Shaping a nanobody against a nuclear transport factor 2 family protein

A leucine on one of the target's helices lies at the heart of this site, with acidic residues and an asparagine nearby. The target is a nuclear transport factor 2 family protein from Pseudomonadota, possibly just one domain of it, and the binder is a nanobody.

Target sequence: MSTARELLVEFFDCLRNLNTSVDRCVELFADDGVFEFPYLPTVGLDGRFQGKAEIRGVLELIRSNFVSFTLSKIDIHELKDGSGLFTEYHSECFVGGTERVYAQDYVSRLVVENGKIKLLREYLNVILTARALLPNGLADVPESALAMKG

Starting nanobody: QVQLQESGGGLVQAGGSLRVSCAASGRTFRLFSIAWFRQAPGKEREFLAAMNFAGRTEYGDSVRGRFTISRDYAKNSVDLQLDGLRPEDTAVYYCAATYRIIGLSRPEDYDYWGQGTQVTVSS

The predicted pose of the binder on its target:
Amino acid sequence: MSTARELLVEFFDCLRNLNTSVDRCVELFADDGVFEFPYLPTVGLDGRFQGKAEIRGVLELIRSNFVSFTLSKIDIHELKDGSGLFTEYHSECFVGGTERVYAQDYVSRLVVENGKIKLLREYLNVILTARALLPNGLADVPESALAMKG
Amino acid sequence: QVQLQESGGGLVQAGGSLRVSCAASGRTFRLFSIAWFRQAPGKEREFLAAMNFAGRTEYGDSVRGRFTISRDYAKNSVDLQLDGLRPEDTAVYYCAATYRIIGLSRPEDYDYWGQGTQVTVSS
């Protein structure tokens, strides 16, 4: 069975090769696995995707919009009981159809269950996300998202 | 695969209104950008309106102020309200979907297309 570190390394390899790896990346997740971004709703974006079909949708969205995707500064902190890890890493890409650079620093939680990703939770800077991915940047953040407490 | 189904077309008199709907089979509908296009006989496919996955909208110049795109989360559909219809609005109306989030007015950037629904506007 794959360890949390092995699953993370494979996930990163998939992200670097996403034009050919969507199927492989989806299969790293448990059937009821969760891929989530808890802070994205604060800028009006969906942040929780459960099950392989929704996870495929997120990966297809990433593949369709991010060009020249790179990962660096990877630091991995495994839990002693083997149940998961935390990782910190930097990512950069260009947003397709624009001249925008999307650079991000992540802190992520990975939970492994039966050799599959049960949870991948990514914490990110939503200002960077909004500036890069929303058509008019921060001006596109909905008033309803700004009013939400959390 | 995602399948898109348009509905709501028909015959209407000039000055009238119709509502066309685009429903998708599949659980990833909320991640798509959805657009409406139309094509009249002998003409190129024309961009009408789009809504991206974050709810931002774009409109083609010829329909601005007359057509309104909206998303119905309960029905899992993206609708186009067609008001002030004219005979020149007669066309097949298509919905299309893409995972792209920017640059939504070009037909060639859409990965999935419906079969179309006929809108006919009589004088």

All structures and outcomes here are computed predictions, and none is confirmed by experiment. Numbering runs sequentially along each chain, without an antibody scheme.

That leucine is the target's Leu61, initially contacted by the binder's Phe53 in the CDR2 loop and Tyr99 in CDR3. Each trial makes paired mutations in the working design, meaning the best binder so far, so neither mutation's effect is seen alone.

Does Arg30Ser + Phe53Ile damage the interface? No, predicted binding roughly holds, and the working design stays as it is. In CDR1, Arg30 forms salt bridges with target Asp46 and Glu54, hydrogen-bonds to the Arg48 backbone and rests on Phe49. Serine keeps only a hydrogen bond to Asp46. In CDR2, isoleucine retains the phenylalanine's contact with target Leu45 but loses Leu61. These losses leave the tie unexplained.

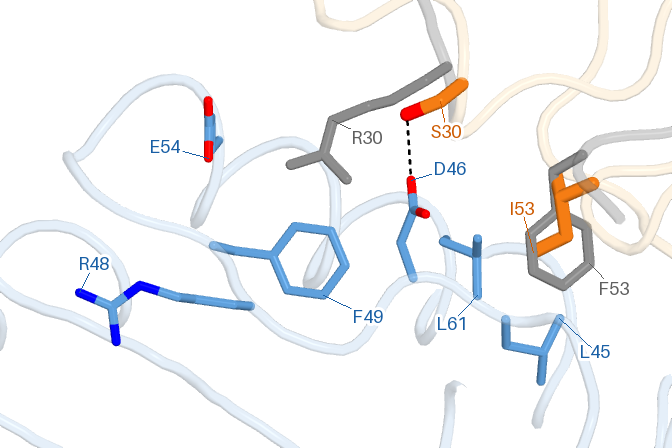
Arg30Ser + Phe53Ile near target Leu45, Asp46, Glu54 and Leu61, with old side chains in gray, new ones in orange and target residues in blue. These views use one predicted model apiece and draw its polar contacts as dashes; the text follows the consensus of the predictions, so the two can differ.

Is Arg30Tyr + Leu31Lys harmful or helpful? Very harmful, by prediction, and the variant has no reliable modelled pose. Tyrosine removes the positive charge facing the target's acids, while lysine puts a charge where CDR1's Leu31 lies against target Phe49, Gly57 and Val58. Burying a charge in that nonpolar patch is probably costly.

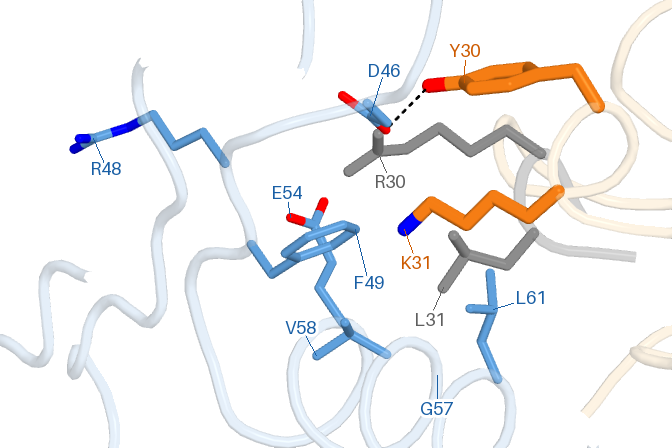
Arg30Tyr + Leu31Lys beside target Asp46, Phe49, Glu54, Gly57 and Val58.

Relative to the working design, is Arg100Asn + Ile101Tyr a tighter or a looser binder? Looser, as modelled. CDR3 position 100 only grazes the target with either side chain. Tyr101 keeps the isoleucine's backbone hydrogen bond to target Asn65 and its packing on Asn65 and Leu133, and adds a hydrogen bond to the Leu133 backbone. The binder's Thr28 and Ile102 also gain contacts, so the contacts do not account for the decline.

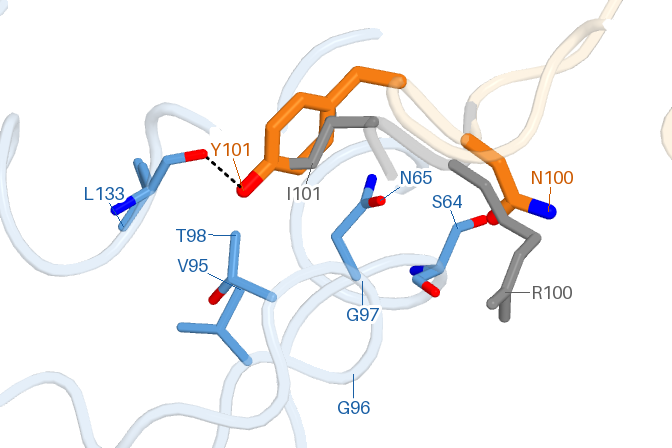
Arg100Asn + Ile101Tyr near target Ser64, Asn65 and Leu133.

True or false: Thr28Ser + Leu31Met binds less tightly than the working design? False; it is predicted to bind more tightly and becomes the working design. In CDR1, Thr28 merely brushes target Ala53 and Glu54, and serine makes no lasting contact. Met31 keeps the leucine's contacts with target Phe49, Gly57 and Val58 and also reaches Leu61, while the binder's Arg30 settles against Asp46. A longer, flexible, unbranched side chain plausibly fills the nonpolar patch better.

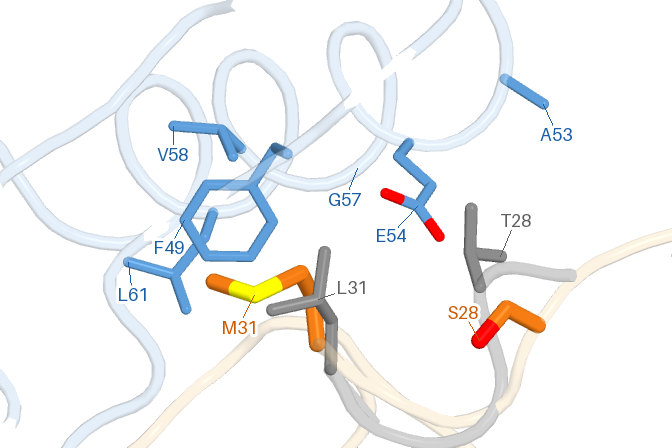
Thr28Ser + Leu31Met beside target Phe49, Glu54, Val58 and Leu61.

Does the interface suffer from Met31Ile + Tyr99Arg? Yes, predicted binding suffers badly, with no dependable pose. Tyr99 lies across target Gly57, Glu60 and Leu61, and its backbone hydrogen-bonds to Asn65. Arginine could in principle pair with Glu60, but it gives up the aromatic ring. Isoleucine, shorter than methionine and branched near the backbone, may also fit poorly.

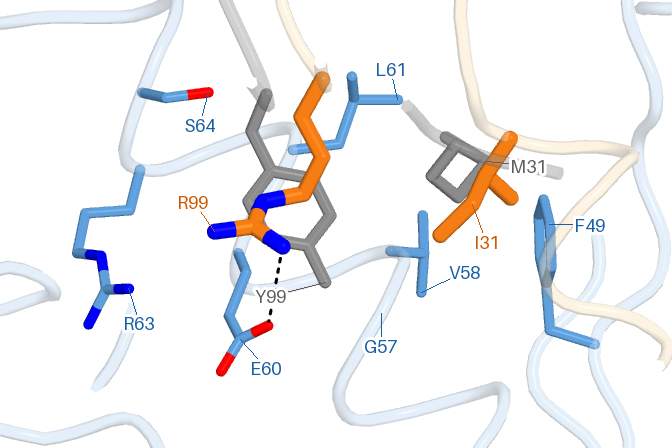
Met31Ile + Tyr99Arg near target Phe49, Gly57, Glu60 and Leu61.

Does Arg30Tyr + Tyr99Trp help or harm? It harms predicted binding greatly, and the model cannot place the variant with confidence. Tyr30 again removes the charge that pairs with target Asp46 and Glu54. Since serine is tolerated there in the first trial, bulk may matter more than lost charge. Tryptophan keeps position 99 aromatic but may be too broad for its place on the helix.

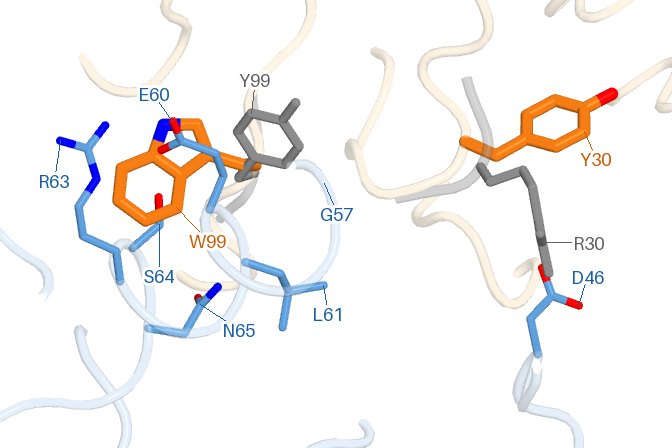
Arg30Tyr + Tyr99Trp laid onto the earlier design's pose, near target Asp46, Glu60, Leu61 and Asn65.

Is the Arg30Lys + Ile101Leu variant tighter or looser? Tighter, by prediction, and both mutations are carried forward. Lys30 gives up the salt bridge to target Asp46 but keeps the one to Glu54, along with the packing and the hydrogen bond to the Arg48 backbone. Leu101 preserves isoleucine's contacts with target Leu61, Asn65 and Leu133 and adds Gly97, while the binder's Ile102 loses Thr98. Both swaps conserve chemistry, so the gain may come from a finer fit.

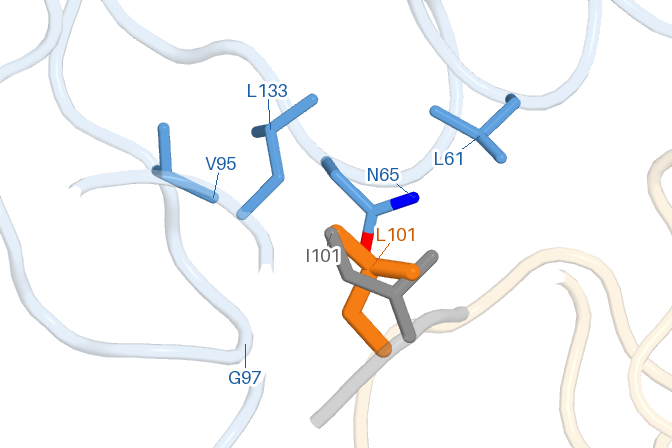
Ile101Leu among target Leu61, Asn65, Gly97 and Leu133.

True or false: Arg27Leu + Tyr99Gly weakens binding? True, and the predicted loss is large. CDR1's Arg27 forms a salt bridge with target Glu60 and leans on target Arg56 despite their like charges, whereas leucine only skims Ala53. Gly99 keeps the backbone hydrogen bond to target Asn65 but loses all the ring's packing. That bond, even with a new contact between binder Ile102 and target Pro135, seems unable to compensate.

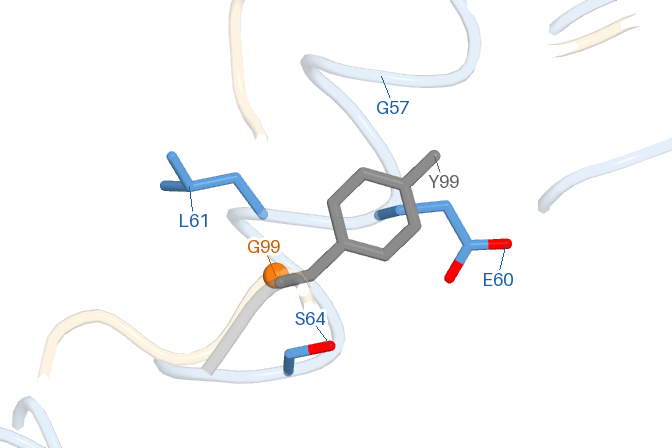
Tyr99Gly beside target Gly57, Glu60 and Leu61.

Would Asn52Tyr + Leu101Phe damage the interface? Yes, severely, according to the model. CDR2's Asn52 hardly reaches target Pro135, and tyrosine finds no stable contact. Phe101 stays on target Asn65 and Leu133 and keeps the backbone hydrogen bond, but trades Leu61 and Gly97 for Val95. A rigid ring may suit this space less well than leucine does.

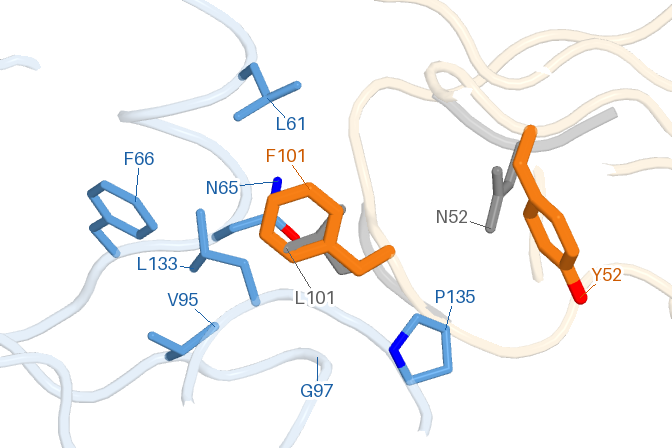
Asn52Tyr + Leu101Phe near target Leu61, Asn65, Val95, Leu133 and Pro135.

Is Arg27Asn + Phe53Tyr helpful or harmful? Strongly harmful, the prediction suggests. Asn27 loses the salt bridge to target Glu60 and has no consistent contact. Phe53 by now touches target Leu45, Leu61 and Leu133, and tyrosine loses Leu133, although the binder's Ile102 regains Thr98. The missing charge may be responsible, or a hydroxyl may sit poorly among leucines.

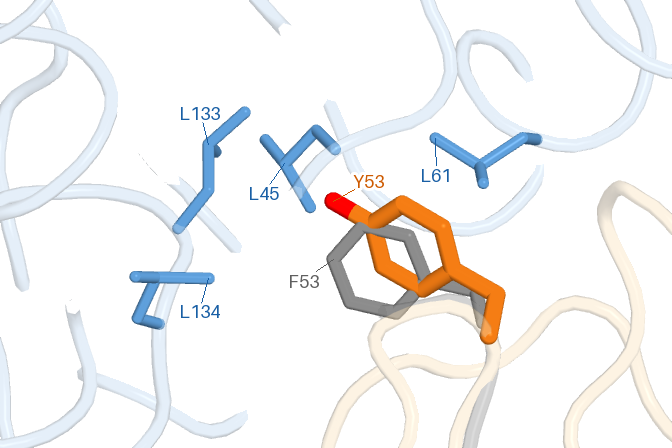
Phe53Tyr among target Leu45, Leu61 and Leu133.

Does Arg27Ala + Asn52Phe bind more tightly or more loosely than the working design? More loosely, as modelled. Alanine cannot reach target Arg56 or Glu60, and Phe52 makes no regular contact either. The binder's Ile102 picks up target Thr98 and Pro135. With position 52 so marginal to the interface, losing Arg27 is the likelier cause, though a ring at 52 could disturb its own loop.

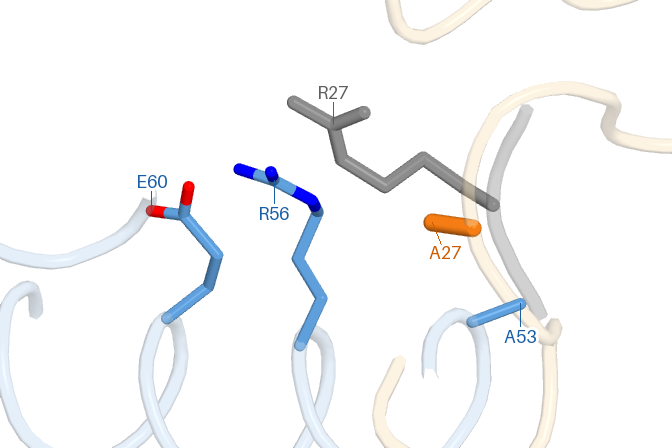
Arg27Ala beside target Ala53, Arg56 and Glu60.

True or false: Arg27Lys + Leu101Gln is a weaker binder than the working design? True; it is predicted to be far weaker, and no trustworthy pose emerges. Lysine keeps the charge at 27, though it may not reproduce arginine's pairing with target Glu60. Glutamine brings a polar amide to where leucine meets target Leu61 and Leu133, probably a poor match.

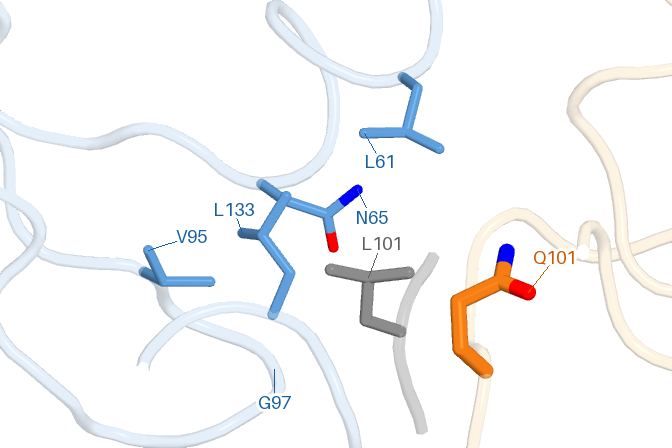
Leu101Gln laid onto the earlier design's pose, near target Leu61, Asn65 and Leu133.

Is the interface damaged by Met31Ser + Tyr99Gln? Yes, predicted binding falls sharply, and the placement becomes uncertain. Met31 and Tyr99 both cover target Gly57 and Leu61. Because glycine has no side chain, it leaves an open patch of helix for bulky groups to lie against, and smaller polar replacements probably cover it poorly.

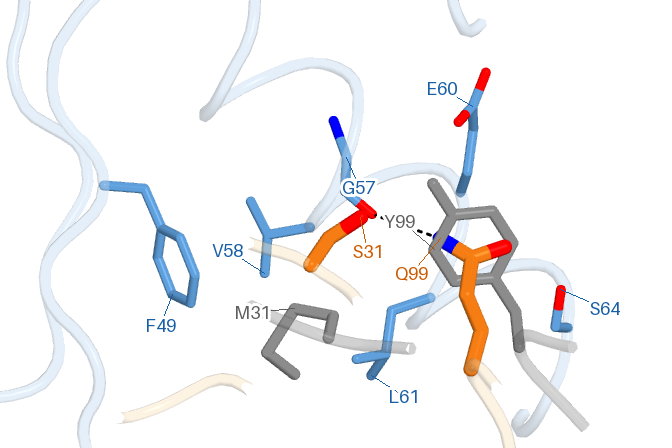
Met31Ser + Tyr99Gln near target Phe49, Gly57, Glu60 and Leu61.

Is Asn52Ser + Phe53Trp harmful or helpful? Helpful, by prediction, and it becomes the working design. Ser52 gives up the asparagine's faint touch on target Pro135. Trp53 meets the same target residues as phenylalanine, namely Leu45, Leu61 and Leu133. Its larger ring may cover them more fully, or the smaller serine may give it room, but the contacts alone cannot tell.

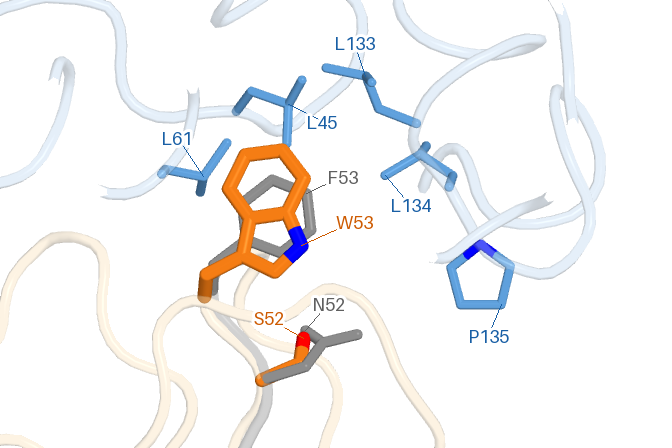
Asn52Ser + Phe53Trp near target Leu45, Leu61, Leu133 and Pro135.

Against the working design, is Lys30His + Leu101Phe tighter or looser? Much looser, in the prediction, with no convincing pose. Histidine is shorter than lysine and mostly uncharged, so it is unlikely to keep the salt bridge to target Glu54. Phenylalanine again replaces the leucine that sits against target Leu61, Asn65 and Leu133, adding to the suspicion that a ring fits badly there.

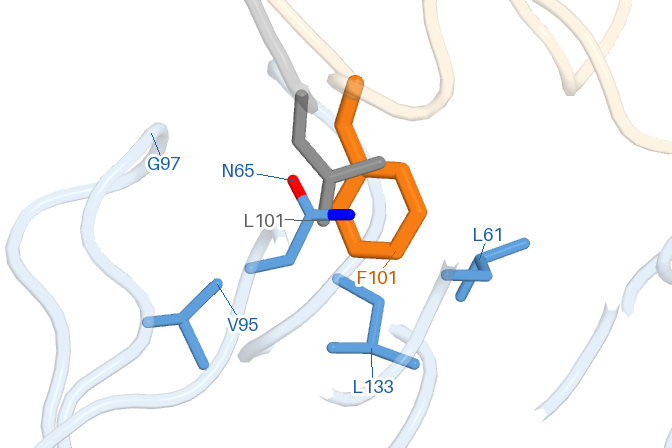
Leu101Phe among target Leu61, Asn65 and Leu133.

True or false: Tyr99Arg + Arg100Asn loosens binding? True, by a wide predicted margin, and the binder cannot be positioned reliably. Arg100 makes only glancing contact with target Ser64 and Asn65, so suspicion falls mainly on losing the tyrosine ring over Gly57, Glu60 and Leu61. Still, Arg100Asn also appears in an earlier losing pair and may contribute.

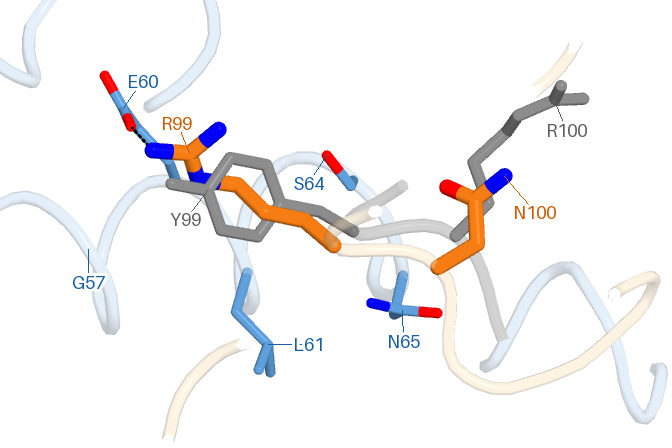
Tyr99Arg + Arg100Asn beside target Glu60, Leu61, Ser64 and Asn65.

Does Lys30Arg + Tyr99Trp hurt the interface? Yes, predicted binding drops steeply, without a credible pose. Arginine at 30 pairs with target Glu54 in earlier working designs, as lysine does now, which makes tryptophan the likelier problem. Its larger ring may not lie on target Gly57, Glu60 and Leu61 the way tyrosine does.

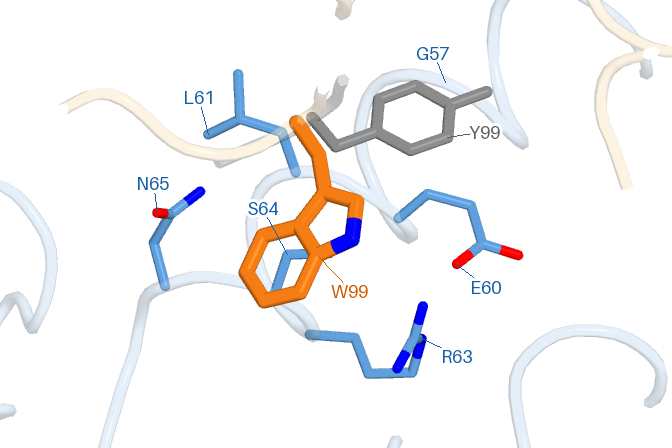
Tyr99Trp laid onto the earlier design's pose, near target Gly57, Glu60, Leu61 and Asn65.

The best design overall carries Thr28Ser + Arg30Lys + Leu31Met + Asn52Ser + Phe53Trp + Ile101Leu. It is predicted to bind far better than the starting nanobody, and its interface is modelled with confidence.

Final nanobody: QVQLQESGGGLVQAGGSLRVSCAASGRSFKMFSIAWFRQAPGKEREFLAAMSWAGRTEYGDSVRGRFTISRDYAKNSVDLQLDGLRPEDTAVYYCAATYRLIGLSRPEDYDYWGQGTQVTVSS

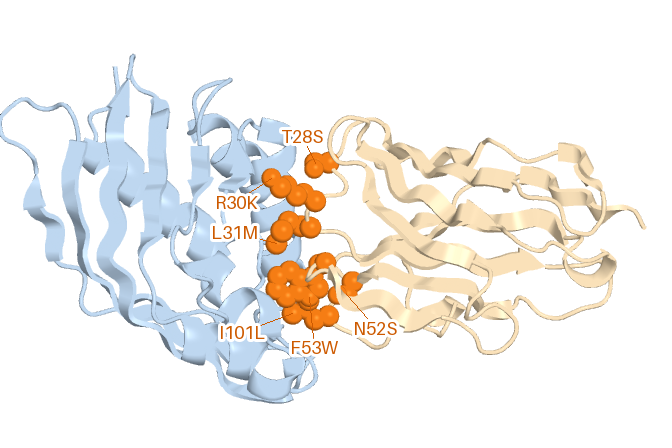
The whole final complex, with the target in pale blue, the binder in pale orange and side chains that differ from the start as orange spheres.

What, then, does this target want from a binder? The predictions favor nonpolar cover around its Leu61 from all three loops. Binder position 31 does best with a flexible methionine that also spans target Phe49, Gly57 and Val58, and position 53 with a tryptophan reaching Leu45 and Leu133. Position 99 favors tyrosine along the helix, and 101 favors leucine beside target Leu133, with both backbones hydrogen-bonding to target Asn65.

At the edge, the predictions favor Arg27 pairing with target Glu60 and Lys30 pairing with target Glu54, although the charge at 30 appears dispensable in the starting design. Small serines serve at binder positions 28 and 52, with Ser28 ending up against target Ala53 and Glu54.

They argue against replacing the binder's Tyr99 or Arg27, against rings at 30, 52 or 101, and against polar or charged side chains at 31 or 101. Each of these preferences is inferred from paired mutations, and those that recur with different partners deserve the most weight.